Tuning a minibinder against a plant phosphotransfer protein

The target is a histidine-containing phosphotransfer protein from rosids: MALPLPALKAQLSNFIQSMFDEGLLDGQFAQIQALQDEANPNFIAEVITSFCTDAERIITELNNYMTQPNVDFSKLESCVHQLKGSSSSIGAQRLKLACADLQQAFNEKDKGRCLQALNIITREYCNLGRKFKTLIQLEKRILANESNQQQQDGYNITGST

The starting minibinder is: MSFFKTEEAKKEFRDLFYKYRSLKKNAPPEDLEELRKMAVPDFNAFFRSYGLEPGGFLYLLFV

This is the structural model for those sequences.
Amino acid sequence: MALPLPALKAQLSNFIQSMFDEGLLDGQFAQIQALQDEANPNFIAEVITSFCTDAERIITELNNYMTQPNVDFSKLESCVHQLKGSSSSIGAQRLKLACADLQQAFNEKDKGRCLQALNIITREYCNLGRKFKTLIQLEKRILANESNQQQQDGYNITGST
Amino acid sequence: MSFFKTEEAKKEFRDLFYKYRSLKKNAPPEDLEELRKMAVPDFNAFFRSYGLEPGGFLYLLFV
């Protein structure tokens, strides 16, 4: 049996609050939330999907560059700058800080520390990505529930003449 | 700190975001840098007109 709409909304709200409480999200994510409304019900999901697609590509590239015998540090810096910017824009606080650590290790030319920082970036993204997928699933359930209630409440709009 | 204070500002931002997401989705890879260069002044003009900091939202579209 599907949860009532208010319970689904509370579940989503509590899930997001737990992400803030863990420091996974910062106030920039609240600004993203404010852009979603009844007329634009998919905005958060679309932003998260775009972020995750790009982040997964960048992290794959970072890992590939770091495992090559001749590491191209200019490409590494470009990748980490892009990921840090994207993390900051969506409010991914932990991932942003992990990117800053890689940048610092990079500036210090410390390969061992770069590898450690990349492992942390990968771990932090995997955790965030998993939670973002749960967030999107909750959003989809809410949208489906709202559509069903809209049909029940709004009888035959075209046939109400 | 204050992000979008009016529904008009929110609508204008969403319209701008979806415009460039659609253009990026349909653009060949060799055109993406030129598309980003088109988007930067549009987003900066929007943020300036509402007294907002840009916040790097372009990274949500152009990484």
């Amino acid at each position: 049996m599907a949860l009532p709409l208010p319970a689904l909304k509370a579940q989503l709200s509590n899930f997001i609050q737990s992400m803030f409480d863990e420091g996974l999200l910062d106030g920039q994510f609240a600004q993203i939330q404010a852009l979603q409304d009844e007329a634009n019900p998919n905005f958060i999901a679309e932003v998260i999907t775009s972020f995750c697609t790009d982040a997964e590509r960048i992290i794959t590239e970072l890992n590939n560059y770091m495992t090559q015998p001749n590491v191209d540090f200019s490409k590494l810096e470009s990748c980490v700058h892009q990921l840090k910017g994207s993390s900051s824009s969506i409010g991914a606080q932990r991932l942003k800080l992990a990117c800053a650590d890689l940048q610092q290790a990079f500036n210090e030319k410390d390969k061992g520390r770069c590898l450690q920082a990349l492992n942390i970036i990968t771990r932090e993204y995997c955790n965030l990505g998993r939670k973002f997928k749960t967030l999107i699933q909750l959003e989809k359930r809410i949208l489906a529930n709202e559509s069903n209630q809209q049909q029940q409440d709004g009888y035959n709009i075209t046939g109400s003449t | 700190m204050s992000f979008f204070k009016t529904e008009e500002a929110k609508k204008e931002f969403r319209d701008l975001f979806y415009k460039y997401r659609s253009l990026k989705k349909n653009a060949p890879p060799e055109d993406l840098e030129e598309l980003r260069k088109m988007a930067v002044p549009d987003f900066n003009a929007f943020f300036r007109s509402y007294g907002l900091e840009p916040g790097g939202f372009l990274y949500l579209l152009f990484v």

Every structure and binding outcome here comes from computer prediction, and none has been measured in the lab.

What does F4M do in the binder's N-terminal loop, where F4 rests against the target's L35? The mutant scores level with the starting design, which remains the reference, meaning the best design so far. Methionine still reaches L35, so a flexible hydrophobic chain seems able to stand in for the ring, although the binder's F3 loses touch with the target's Q31.

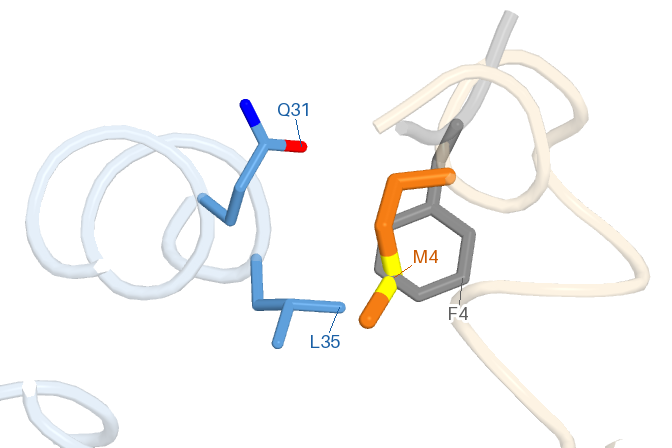
F4M near the target's Q31 and L35, with the old side chain in gray, the new one in orange and target residues in blue. Each close-up shows one of several predicted models, with close polar atoms joined by dashes; the description keeps to bonds found in a majority of the models.

How about F4L, at that same contact with the target's L35? Predicted binding is again essentially unchanged, and F4 stays. Leucine only grazes L35, which suggests that close packing here contributes little.

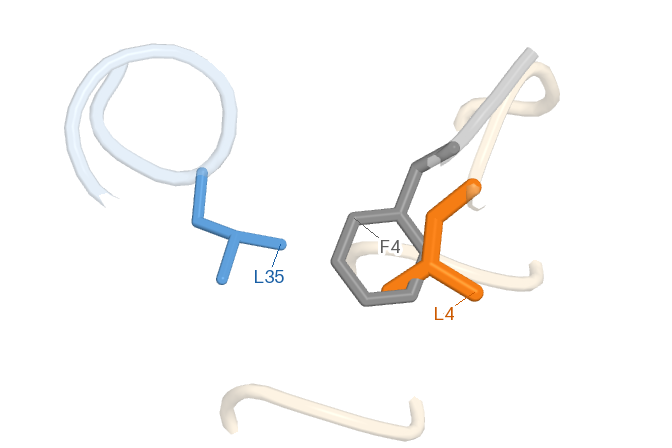
F4L beside the target's L35.

What happens with F57L in the binder's C-terminal loop, where F57 lies against the target's I32? This mutant is predicted to bind more tightly and becomes the reference. Leucine keeps the I32 contact, while the binder's R21 and Y59 lose some packing. The contacts do not explain the gain, though a smaller hydrophobic side chain may fit more comfortably.

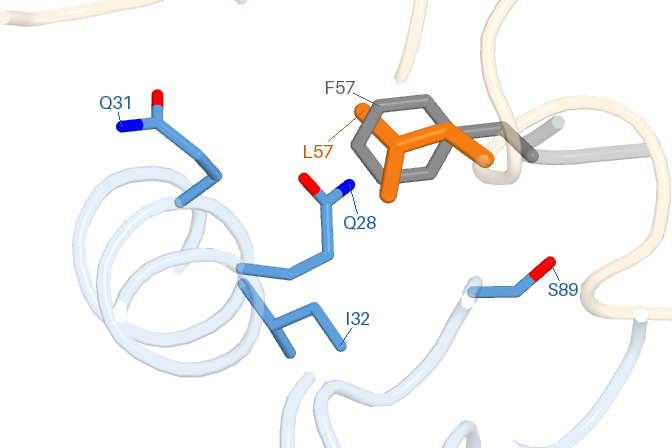
F57L with the target's Q28, Q31, I32 and S89.

What comes of K5F, at a binder loop position with no steady target contact? The mutant scores far below the reference and is dropped. It cannot be placed on the target with confidence, so the cause is uncertain, but an exposed aromatic ring may suit this loop less than a charged lysine does.

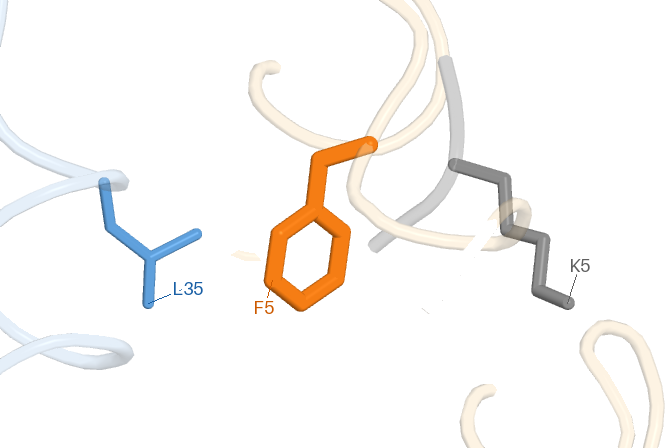
K5F and the target's L35.

What is the effect of Y59F, which removes the hydroxyl from a binder loop residue that brushes the target's S89? The modelled interaction gets weaker, so Y59 stays. Phenylalanine makes no steady target contact, and the binder's V63 comes off the target's S86. The hydroxyl may help seat the loop against this polar surface.

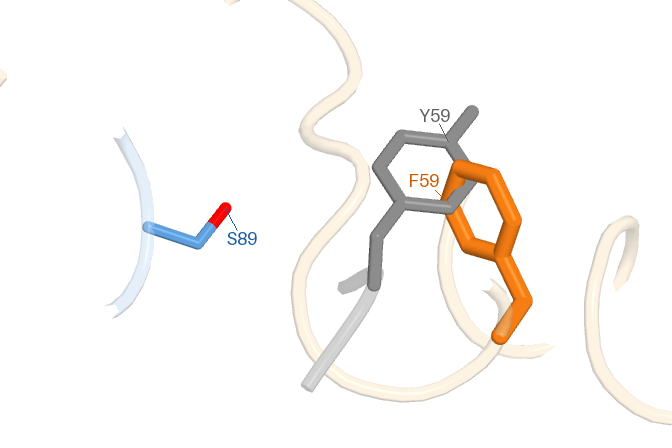
Y59F near the target's S89.

How does K10N fare in the binder's first helix, where K10 lies against the target's L35? It is predicted to bind far worse and is discarded. No reliable pose emerges. Asparagine probably lacks the reach of lysine, whose long chain covers L35 and, in the starting design, also hydrogen bonds to the backbone of the target's A34.

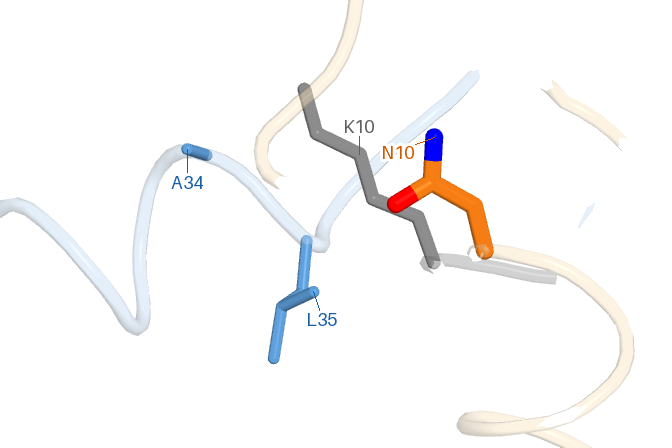
K10N with the target's A34 and L35.

What follows from L57V, a further trim of the binder residue touching the target's I32? The mutant underperforms in silico, and leucine is kept. Valine makes a backbone hydrogen bond to the target's S89 but no longer packs on I32, and new contacts from the binder's F3 and Y59 do not compensate. Of the three side chains, leucine seems to offer enough reach without excess bulk.

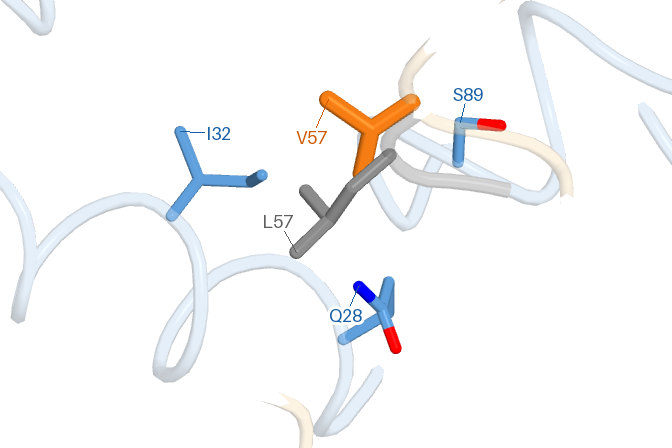
L57V among the target's Q28, I32 and S89.

What does L60Y do, given that the binder's loop residue L60 nestles against the target's V47, S89 and I90? Predicted binding holds steady, and the reference is unchanged. Tyrosine lies on the target's G85 instead, with a backbone hydrogen bond to S89, while the binder's L57 and L58 meet the target's Q31 and I32. The rearranged loop apparently recovers about as much as it gives up.

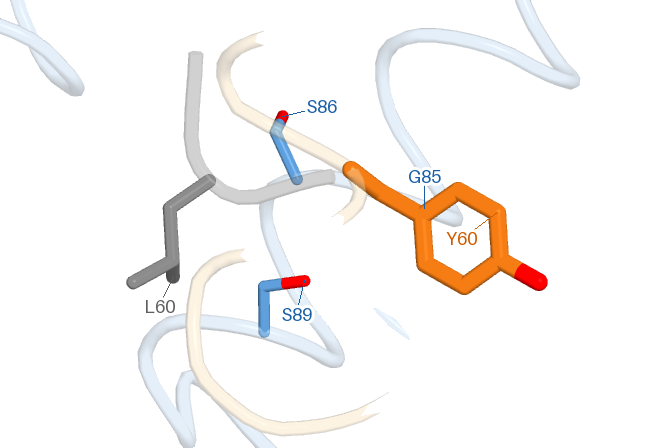
L60Y with the target's G85, S86 and S89, with the old binder laid onto the new pose.

What about K24R, where K24 in the binder's first helix forms a salt bridge with the target's D54? The modelled interaction gets much weaker, and lysine is retained. There is no trustworthy pose to inspect. Both residues are positive, so the trouble may lie in arginine's larger, flatter tip and different hydrogen-bonding geometry.

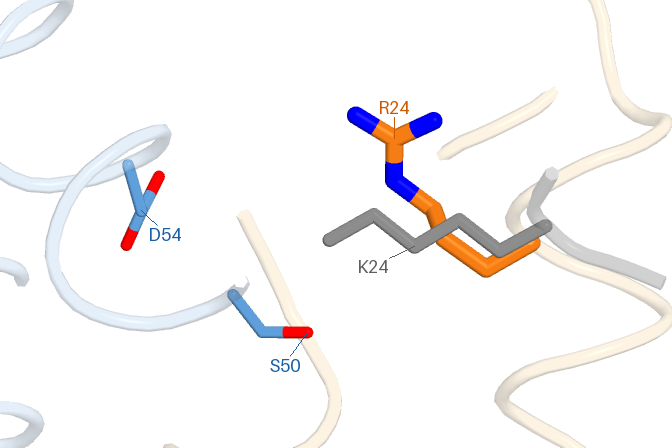
K24R near the target's S50 and D54.

How does F3L affect a binder loop residue that packs against the target's Q31 and hydrogen bonds to it through the backbone? The mutant scores on a par with the reference and is not adopted. Leucine keeps both interactions, and the binder's R14 adds a hydrogen bond to the target's N40. The aromatic ring appears dispensable.

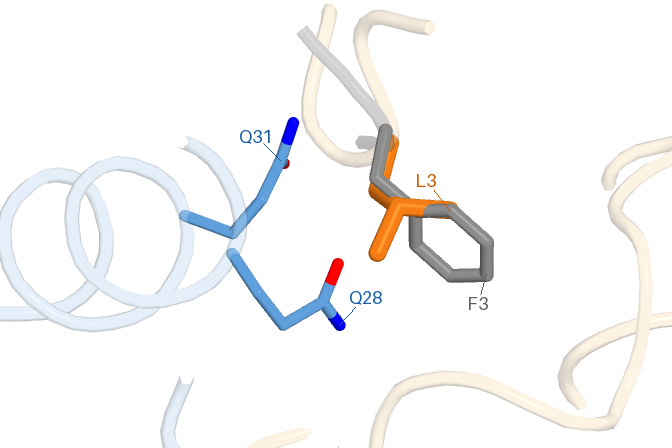
F3L with the target's Q28 and Q31.

What does G55Q bring to the binder's C-terminal loop, where G55 has no steady contact with the target? It outperforms the reference in silico and takes its place. Glutamine only skims the target's Q28, but the binder's R14 now hydrogen bonds to the target's N40, and its R21 packs against the target's S50. The benefit may be indirect, since replacing glycine restricts a loop's freedom.

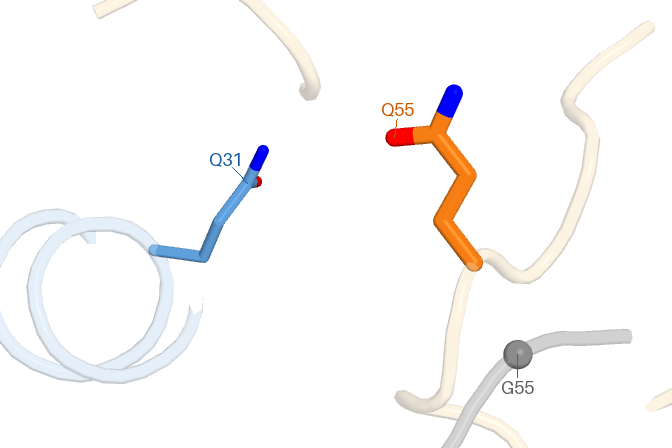
G55Q and the target's Q31.

What happens with L60E, when the binder's L60 now sits among the target's I32, V47, S89 and I90? The mutant is predicted to bind much more weakly and is set aside. The pose shifts, glutamate keeps just a glancing contact with S89, and the binder's R21 and V63 lose packing. Burying a charge in this largely hydrophobic patch is probably costly, whereas the uncharged tyrosine was tolerated.

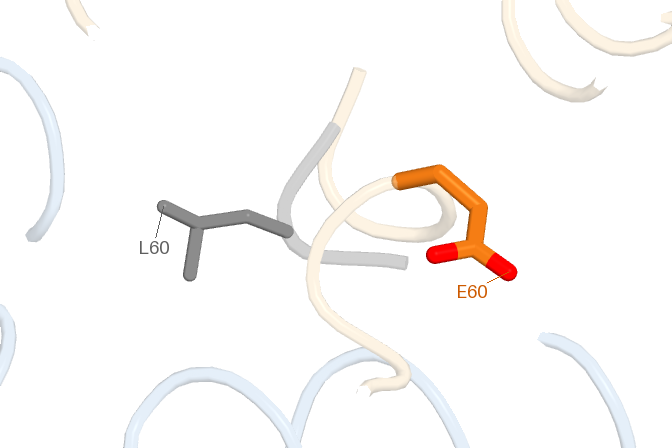
L60E, with the old binder laid onto the new pose.

And F3I, at the binder loop position where phenylalanine leans on the target's Q31? The modelled interaction gets stronger, making this the new reference. I3 trades that packing for a backbone hydrogen bond to Q31, and the backbone of the binder's Q55 bonds to the target's Q28. Isoleucine's branching near the backbone may favor a useful loop shape, though leucine's neutral result came before G55Q, so the comparison is imperfect.

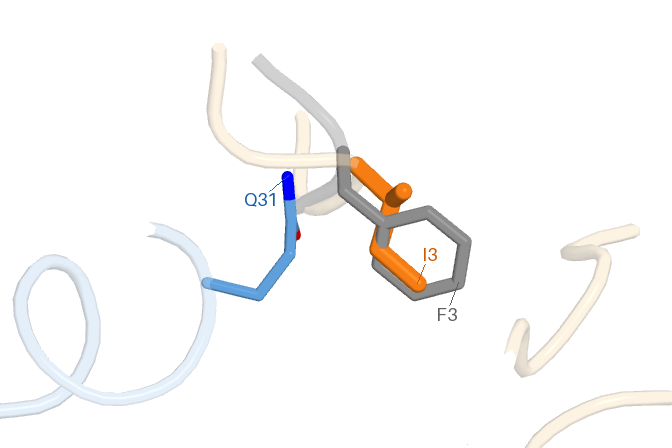
F3I beside the target's Q31.

What is the result of F13A in the binder's first helix, where F13 contacts the target's L35? It scores far below the reference, and F13 stays. Alanine still touches L35, but the binder's K10 and R14 lose their hydrogen bonds to the target's A34 and N40, despite some new contacts from the loops. The large ring may brace the helix in a way that a methyl group cannot.

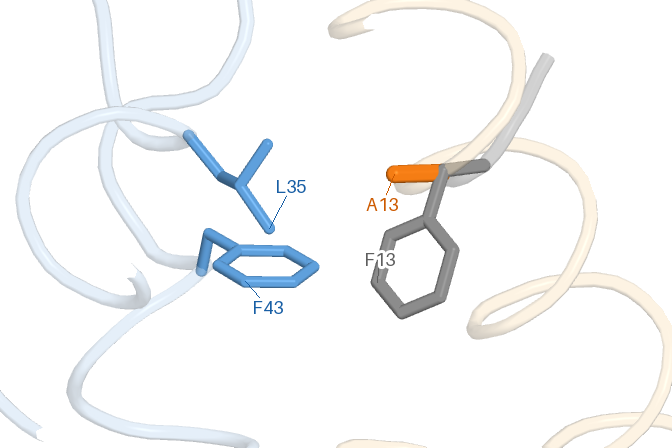
F13A with the target's L35 and F43.

What does K5F do in the current reference, where the binder's K5 still has no steady target contact? Once more the mutant is predicted to bind far worse, and it is rejected. Phenylalanine finds no steady partner either. Some packing appears elsewhere, but the binder's I3 and Q55 lose their backbone bonds to the target's Q31 and Q28, suggesting an indirect effect on how the loops sit.

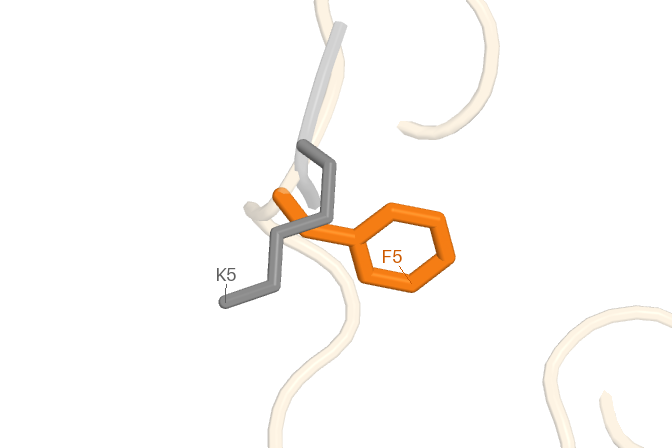
Close-up of K5F in the binder's N-terminal loop.

How does G56M play out, given that the binder's loop residue G56 makes a backbone hydrogen bond to the target's S89? The mutant underperforms in silico, so glycine remains. Methionine preserves that bond and adds packing on the target's S88 and S89, but the neighboring binder residues Q55 and Y59 lose their backbone bonds. The loop may need glycine's small size or flexibility here.

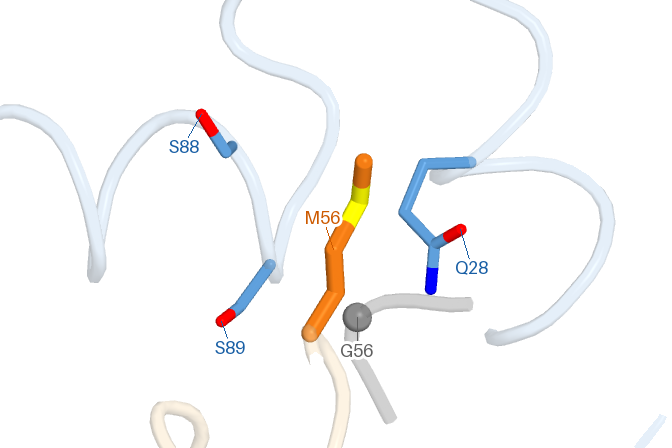
G56M with the target's Q28, S88 and S89.

What about M1S at the binder's N-terminus, where the backbone of M1 hydrogen bonds to the target's Q31? Predicted binding barely moves, and M1 is left in place. Serine makes the same bond, as expected of an interaction that does not involve the side chain.

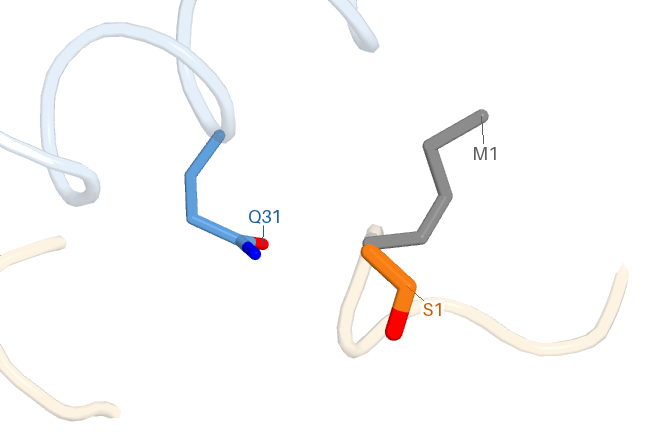
M1S beside the target's Q31.

What does Y59R change, now that the binder's Y59 forms a backbone hydrogen bond to the target's S89? The mutant is predicted to bind more weakly and is not kept. Arginine rests on the target's G85 without that bond, the binder's Q55 lets go of the target's Q28, and its L60 slides from the target's V47 to I90. Together with Y59F, this hints that the loop benefits from both tyrosine's ring and its hydroxyl.

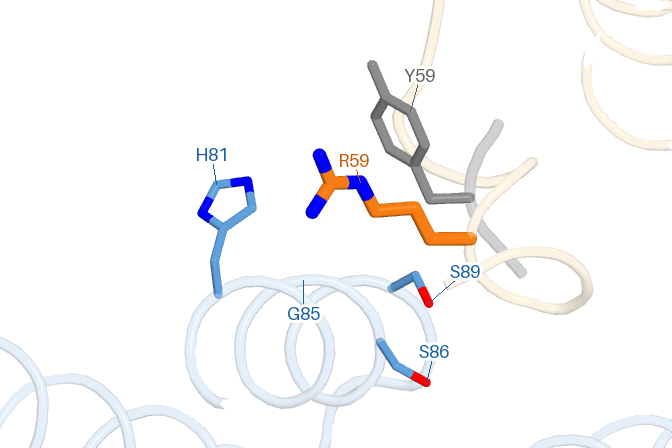
Y59R with the target's H81, G85, S86 and S89.

How does Q55L fare at the binder loop position whose backbone hydrogen bonds to the target's Q28? The modelled interaction gets much weaker, and glutamine stays. Leucine hardly reaches Q28, while the binder's Y59 loses its bond to the target's S89 and its L60 leaves the target's I32. Simply replacing glycine therefore seems insufficient, and glutamine's polarity probably matters beside the polar Q28.

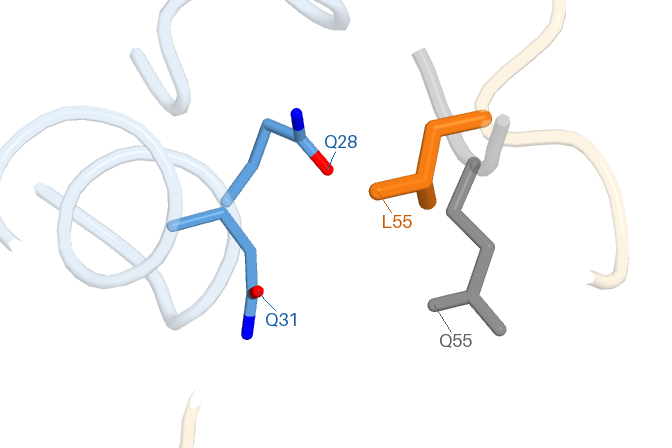
Q55L near the target's Q28 and Q31.

The best design combines F57L, G55Q and F3I. It is predicted to bind far better than the starting design, with a confidently modelled interface, and its sequence is: MSIFKTEEAKKEFRDLFYKYRSLKKNAPPEDLEELRKMAVPDFNAFFRSYGLEPQGLLYLLFV

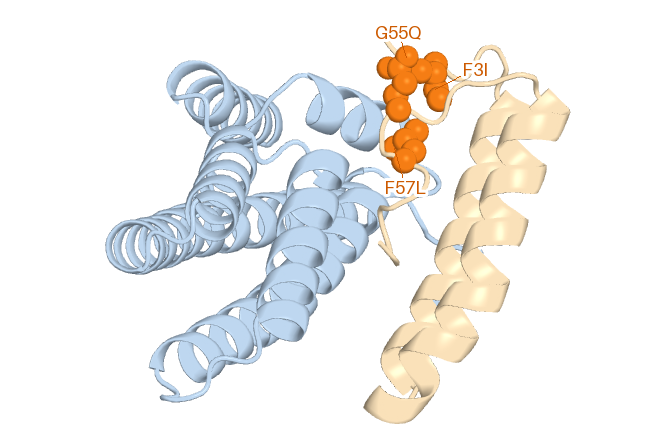
The final complex, with the target in pale blue, the binder in pale orange and the side chains that differ from the start as orange spheres.

The predictions favor a binder helix that covers the target's L35, F43 and V47 with large side chains and surrounds them with polar contacts. On the binder, that means the long lysine at 10, the ring at 13, and lysine at 24 to pair with the target's D54. The binder's R14, F17 and Y18 meet the target's F43, and its R21 forms a salt bridge with the target's E46, though none of these binder residues was varied.

In the binder's C-terminal loop, the predictions favor polar glutamine at 55, glycine at 56, leucine at 57 and tyrosine at 59, with backbone hydrogen bonds to the target's Q28 and S89. Position 60 suits an uncharged, hydrophobic residue facing the target's I32 and V47. In the N-terminal loop, isoleucine is preferred at 3, beside the target's Q31, while positions 1 and 4 tolerate the changes tried.

The substitutions to avoid, according to the predictions, are above all a negative charge at binder position 60, shorter side chains at 10 or 13, arginine at 24, and hydrophobic replacements for K5 or Q55. Even a residue with little direct contact can strongly affect predicted binding to this target.